How does an antibody grip a surface where acidic side chains lie among exposed hydrophobic ones? This site on a Campylobacterota acylphosphatase, formed from strands, helix and loops, poses that problem: covering the greasy patches also takes water away from nearby charges.

Target: MEWYRFIIFGKVQGVFYRKFVSQAMMKKHYKGYIQNLDDGTVEVVAEVFDDDFNTFMAILNEGSPSSLVEDIQYEIIDDAEFTTDGFEIRY

Starting antibody Fv: VH: QVQLVQSGAEVKKPGASVKVSCKASGYTSTSADLNWVRQAPGQGLEWMGDIQLKKGRTQYDKKFQGRVTMTRDTSISTAYMELSRLRSDDTAVYYCARPYRSSSRSGTEFVWGQGTTVTVSS VL: DIQMTQSPSFLSASVGDRVTITCRASQGIGLSLAWYQQKPEKAPKRLIYAASRLDSGVPSRFSGSGSGTEFTLTISSLQPEDFATYYCQQYIFRRWTFGQGTKLEIK

Binder residues are marked VH or VL and numbered sequentially along each chain; unmarked residues are the target's. The structures are computed rather than measured, so every effect on binding is a prediction. Each mutant is compared with the parent, the best design so far.

## Mutant 1

VH Asp33 hydrogen-bonds to Tyr74 and VH Thr108 to Asp71, while VL Gly30 grazes Asn61. What happens with VH D33A, VH T108S and VL G30I?

Prediction: Binding gets much weaker, with no reliable pose. Lost hydrogen bonding or crowding by isoleucine could be responsible.

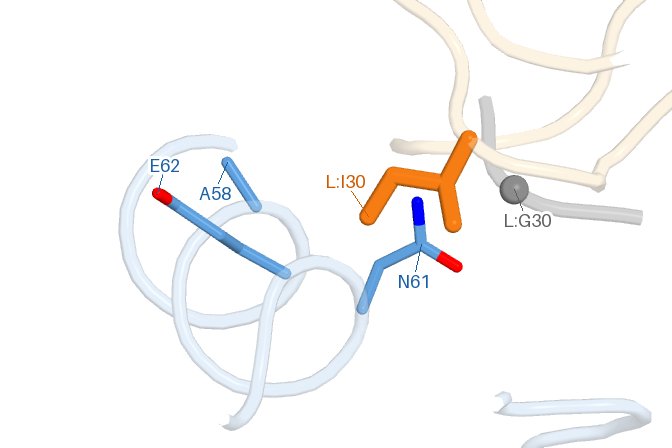
VL G30I overlaid on the parent's pose near Ala58, Asn61 and Glu62, with the old side chain gray, the new orange and target residues blue. Here and below, any dashes link polar atoms that lie close in one sampled model; the discussion ignores those that don't recur across predictions.

## Mutant 2

VH Arg57 forms salt bridges with Glu2 and Asp50, VH Phe110 has no stable contact, and VL Phe93 covers Asn54, Met57 and Ala58. Do VH R57K, VH F110Y and VL F93Q improve the binder?

Prediction: It appears not; binding worsens sharply, and placement becomes uncertain. Removing an aromatic ring from the helix is one possible cause.

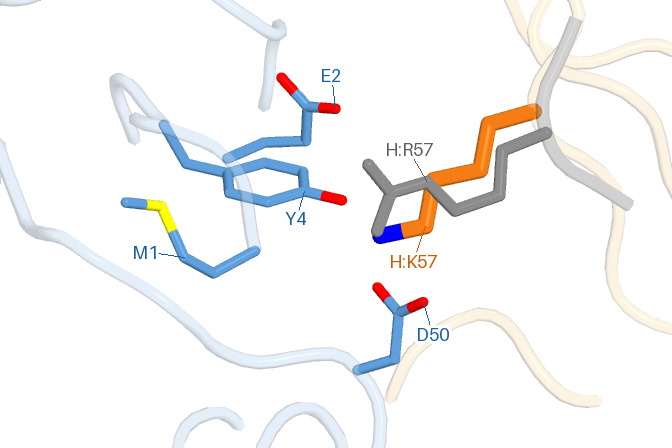
VH R57K overlaid on the parent's pose near Met1, Glu2, Tyr4 and Asp50.

## Mutant 3

VH Arg101 rests on Gln73, VH Ser102 brushes it, and VL Arg53 pairs with Glu70. Are VH R101I, VH S102Q and VL R53S neutral together?

Prediction: Yes, roughly, and the parent stays. Isoleucine still meets Gln73 while the other two disengage, suggesting that this salt bridge is dispensable.

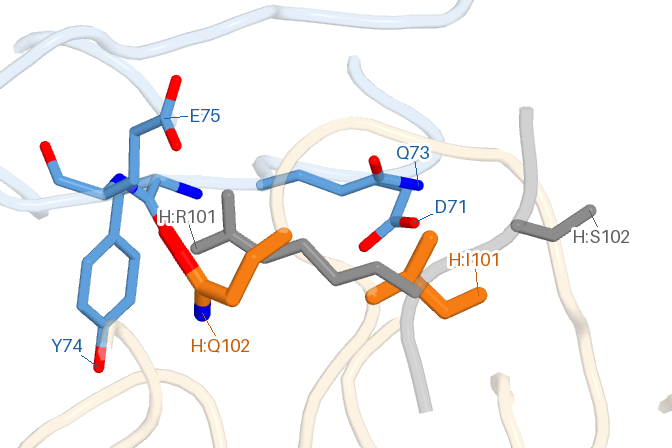
VH R101I and VH S102Q beside Asp71, Gln73, Tyr74 and Glu75.

## Mutant 4

VL Arg94, in CDR-L3, lies against Phe53 and hydrogen-bonds to Tyr4 and, through its backbone, Asn54. Suppose we introduce VL R94T: what happens?

Prediction: Binding decreases greatly, and no convincing pose emerges. Threonine is probably too short to replace arginine at Tyr4 and Phe53.

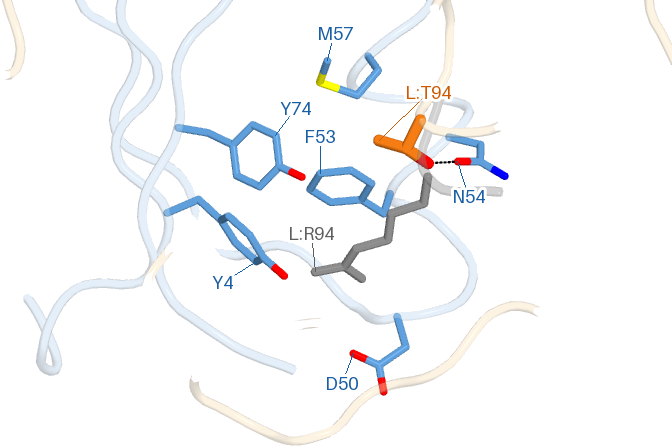
VL R94T with Tyr4, Phe53 and Asn54.

## Mutant 5

VH Arg57, in CDR-H2, bridges Glu2 and Asp50. What if we go with VH R57N?

Prediction: Binding gets weaker, and the pose is uncertain. A short, neutral amide presumably cannot satisfy two carboxylates.

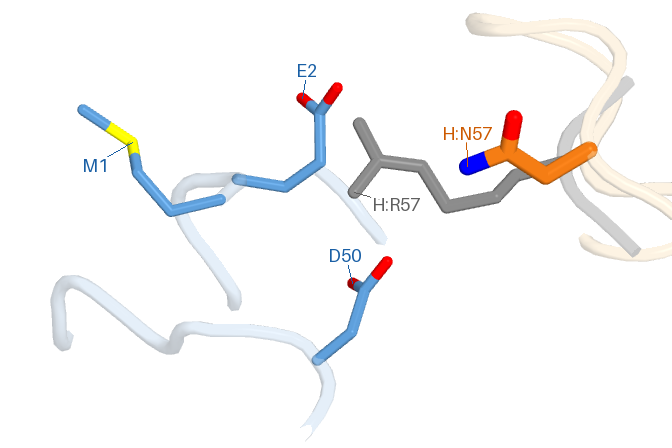
VH R57N with Met1, Glu2 and Asp50.

## Mutant 6

VH Ser31 sits against Glu75, and VH Ser102 skims Gln73. Is the binder improved by VH S31D and VH S102G?

Prediction: Apparently not; binding is far worse, without a dependable pose. Aspartate may repel Glu75, or glycine may loosen CDR-H3.

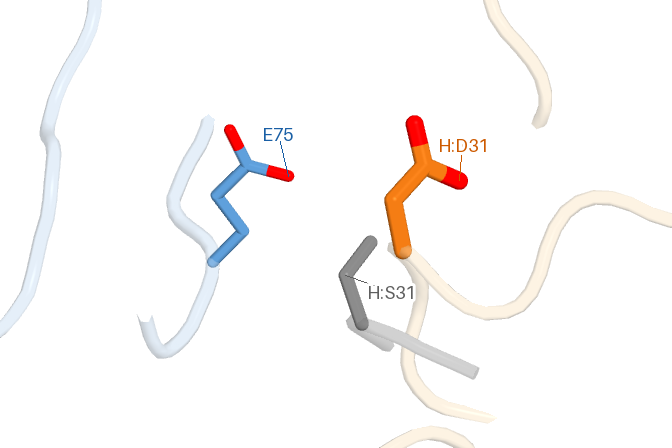
VH S31D beside Glu75.

## Mutant 7

VL Ile92 nestles against Met57, Asn61 and Ile72. Is VL I92L neutral?

Prediction: No, it is strongly beneficial, and this becomes the parent. Leucine keeps Met57 and Asn61 but leaves Ile72, and VH Asp33 loses its bond to Tyr74. These losses do not explain the gain; perhaps branching farther from the backbone fits the helix better.

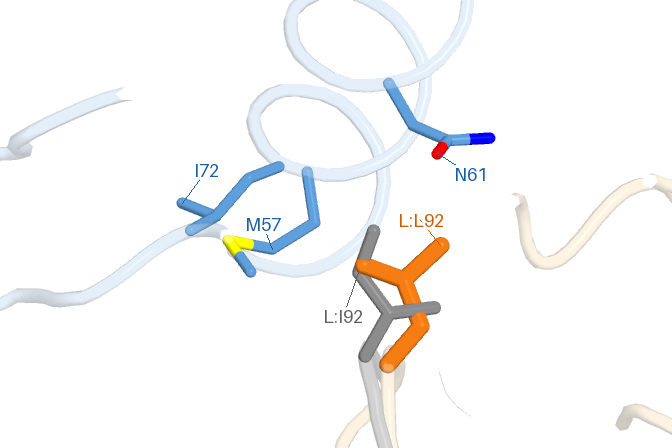
VL I92L with Met57, Asn61 and Ile72.

## Mutant 8

VH Ser104, in CDR-H3, makes no lasting target contact. If we introduce VH S104R, what happens?

Prediction: Binding stays about level, and the parent stands. Arginine finds no partner either, which probably explains it.

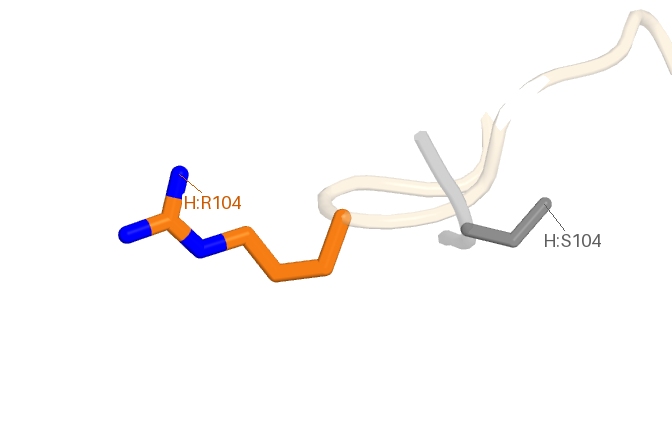
VH S104R, with no target residue close enough to draw.

## Mutant 9

VH Arg57 leans on Glu2 and pairs with both Glu2 and Asp50; VH Ser103 has no regular partner. What happens with VH R57K and VH S103L?

Prediction: Binding improves, and both carry forward. Lysine retains only the Asp50 bridge, and leucine gains no stable contact. The contacts offer no explanation, and neither mutation can claim the credit alone.

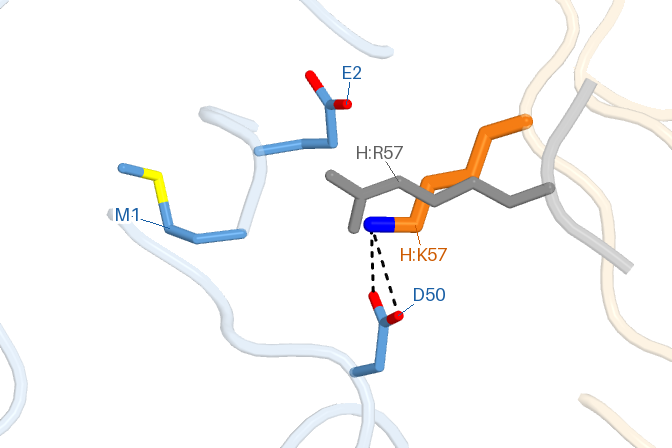
VH R57K with Met1, Glu2 and Asp50.

## Mutant 10

VL Leu31, in CDR-L1, lies against Glu70. Does VL L31R improve the binder?

Prediction: It appears not; binding worsens. Arginine touches Leu68 and Glu70 without a salt bridge, while VH Tyr100 meets Asp71 and VH Arg101 leaves Gln73. Partly burying an unpaired charge may be the cost.

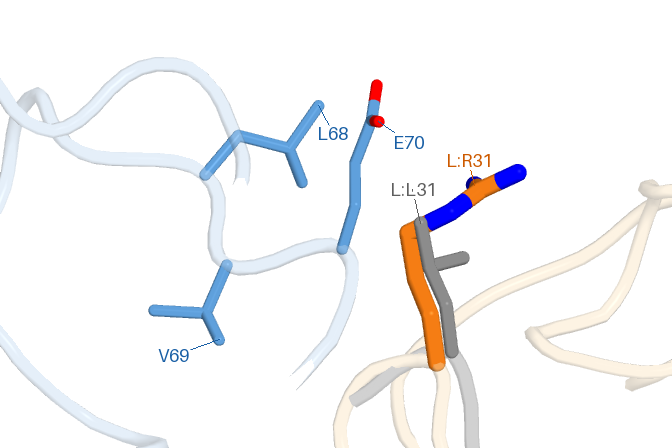
VL L31R with Leu68, Val69 and Glu70.

## Mutant 11

VL Ile29 only grazes Asn61. Is VL I29Q neutral?

Prediction: No, it is highly detrimental. Glutamine also grazes Asn61, and VL Arg53 regains its Glu70 bridge, so contacts do not account for the loss. Isoleucine may support CDR-L1 from within.

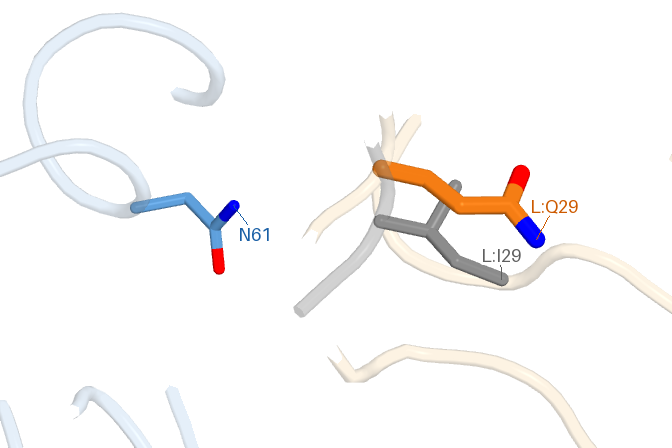
VL I29Q beside Asn61.

## Mutant 12

In this parent, VH Asp33 hydrogen-bonds to Tyr74, VH Gln52 bonds to Tyr4 and touches Ile76, and VH Ser104 is unengaged. Suppose we introduce VH D33Y, VH Q52F and VH S104R: what follows?

Prediction: Binding increases, and all three join the parent. Tyrosine settles against Tyr74 and phenylalanine against Glu75 and Ile76, although arginine approaches the like-charged Arg5. VH Ser31 gains a bond to Glu75, VH Lys54 loses one to Ile76, and VH Lys55 switches from Glu2 to Asp78. Aromatic packing plausibly outweighs the lost hydrogen bonds, but the contributions are not separated.

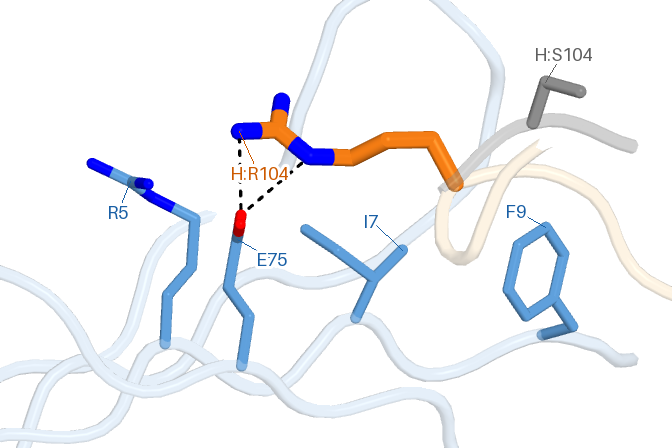
VH S104R with Arg5, Ile7, Phe9 and Glu75.

## Mutant 13

VH Ser106 touches Phe9, and VL Leu31 now contacts Leu68 and Glu70. What happens with VH S106N and VL L31I?

Prediction: Binding gets much weaker. Asparagine leaves Phe9, isoleucine keeps only Glu70, and several VH contacts rearrange. Either loss of hydrophobic contact could matter.

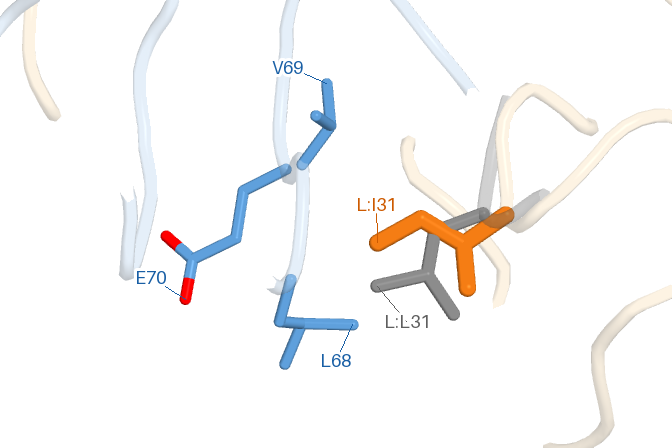
VL L31I with Leu68, Val69 and Glu70.

## Mutant 14

VH Ser106 rests on Phe9. Is the binder improved by VH S106R?

Prediction: Seemingly not; little changes, and the parent remains. Arginine keeps Phe9 and adds a salt bridge to Glu70, which may only repay the cost of desolvating and ordering it.

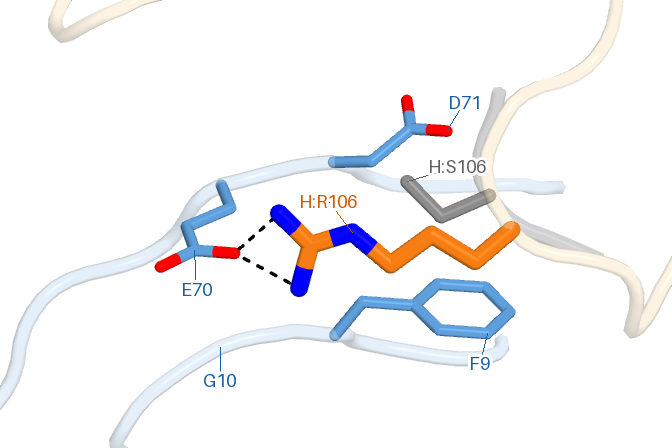
VH S106R with Phe9, Gly10, Glu70 and Asp71.

## Mutant 15

VH Lys55 lies along Ile76 and Ile77 and pairs with Asp78. Is VH K55D neutral?

Prediction: No, it is severely detrimental. Aspartate loses those contacts and sits near Glu2. Repulsion and lost packing probably dominate, even though VH Lys54 picks up Asp78.

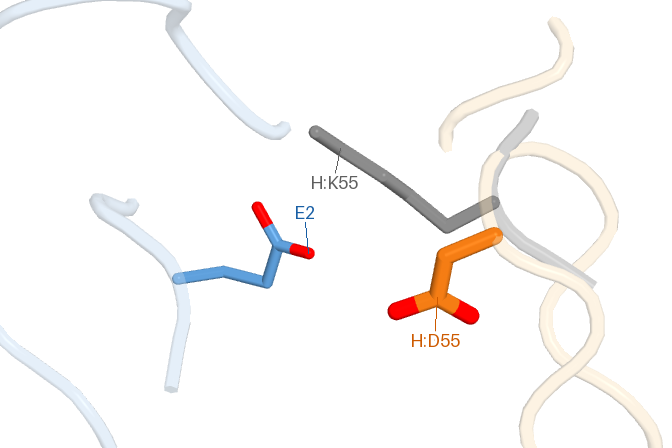
VH K55D near Glu2, with the parent overlaid on the mutant's pose.

## Mutant 16

VH Ser31 hydrogen-bonds to Glu75, VH Phe110 has no settled contact, and VL Leu31 meets Leu68 and Glu70. If we introduce VH S31N, VH F110E and VL L31R, what happens?

Prediction: Binding decreases. Asparagine keeps Glu75 and adds a bond to the Ile76 backbone, glutamate stays unengaged, and arginine touches only Glu70. VL L31R, unfavorable alone, is a suspect, though the others may contribute.

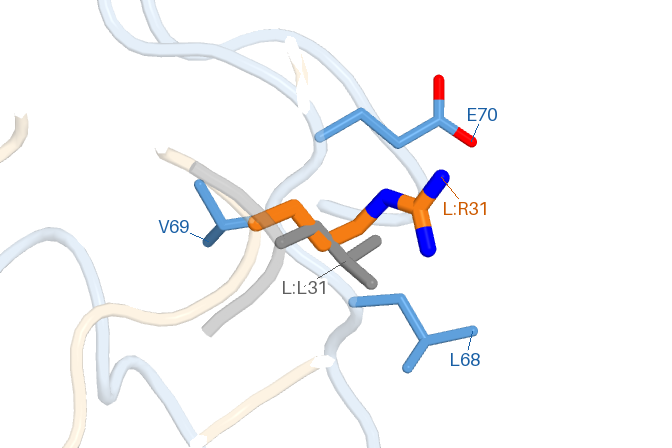
VL L31R beside Leu68, Val69 and Glu70.

## Mutant 17

VH Tyr33 presses against Tyr74. What if we go with VH Y33I?

Prediction: Binding gets weaker. Isoleucine scarcely reaches Tyr74, and new contacts from VH Phe52 to Tyr4 and Tyr74 apparently cannot replace the missing ring.

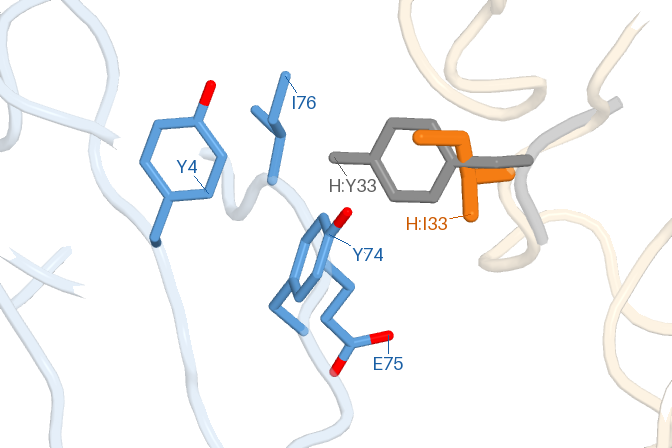
VH Y33I with Tyr4, Tyr74, Glu75 and Ile76.

## What does this target want?

The best design, predicted to bind far better than the start, carries VL I92L and VH D33Y, Q52F, R57K, S103L and S104R.

Final design: VH: QVQLVQSGAEVKKPGASVKVSCKASGYTSTSAYLNWVRQAPGQGLEWMGDIFLKKGKTQYDKKFQGRVTMTRDTSISTAYMELSRLRSDDTAVYYCARPYRSLRRSGTEFVWGQGTTVTVSS VL: DIQMTQSPSFLSASVGDRVTITCRASQGIGLSLAWYQQKPEKAPKRLIYAASRLDSGVPSRFSGSGSGTEFTLTISSLQPEDFATYYCQQYLFRRWTFGQGTKLEIK

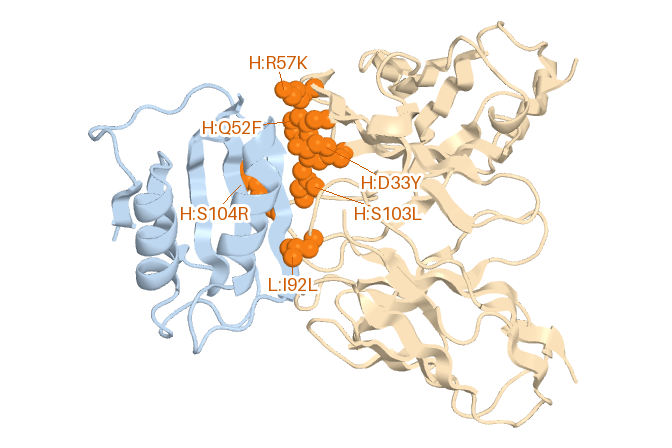
The final complex, with the target pale blue, the binder pale orange and changed side chains as orange spheres.

At the helix, the predictions favor VL Leu92 and VL Phe93 over Met57, with the long VL Arg94 reaching Phe53 and Tyr4. Along the strand from Tyr74 to Ile76, they favor an aromatic ring at VH 33 and, less certainly, VH 52. Near Glu2, Asp50 and Asp78, they favor long, positive side chains at VH 55 and VH 57. They also favor keeping VL Ile29 and VL Leu31.

The modelled effects argue against placing acids opposite the target's carboxylates, shortening VL Arg94, or making those CDR-L1 residues polar. An extra salt bridge alone need not improve predicted binding.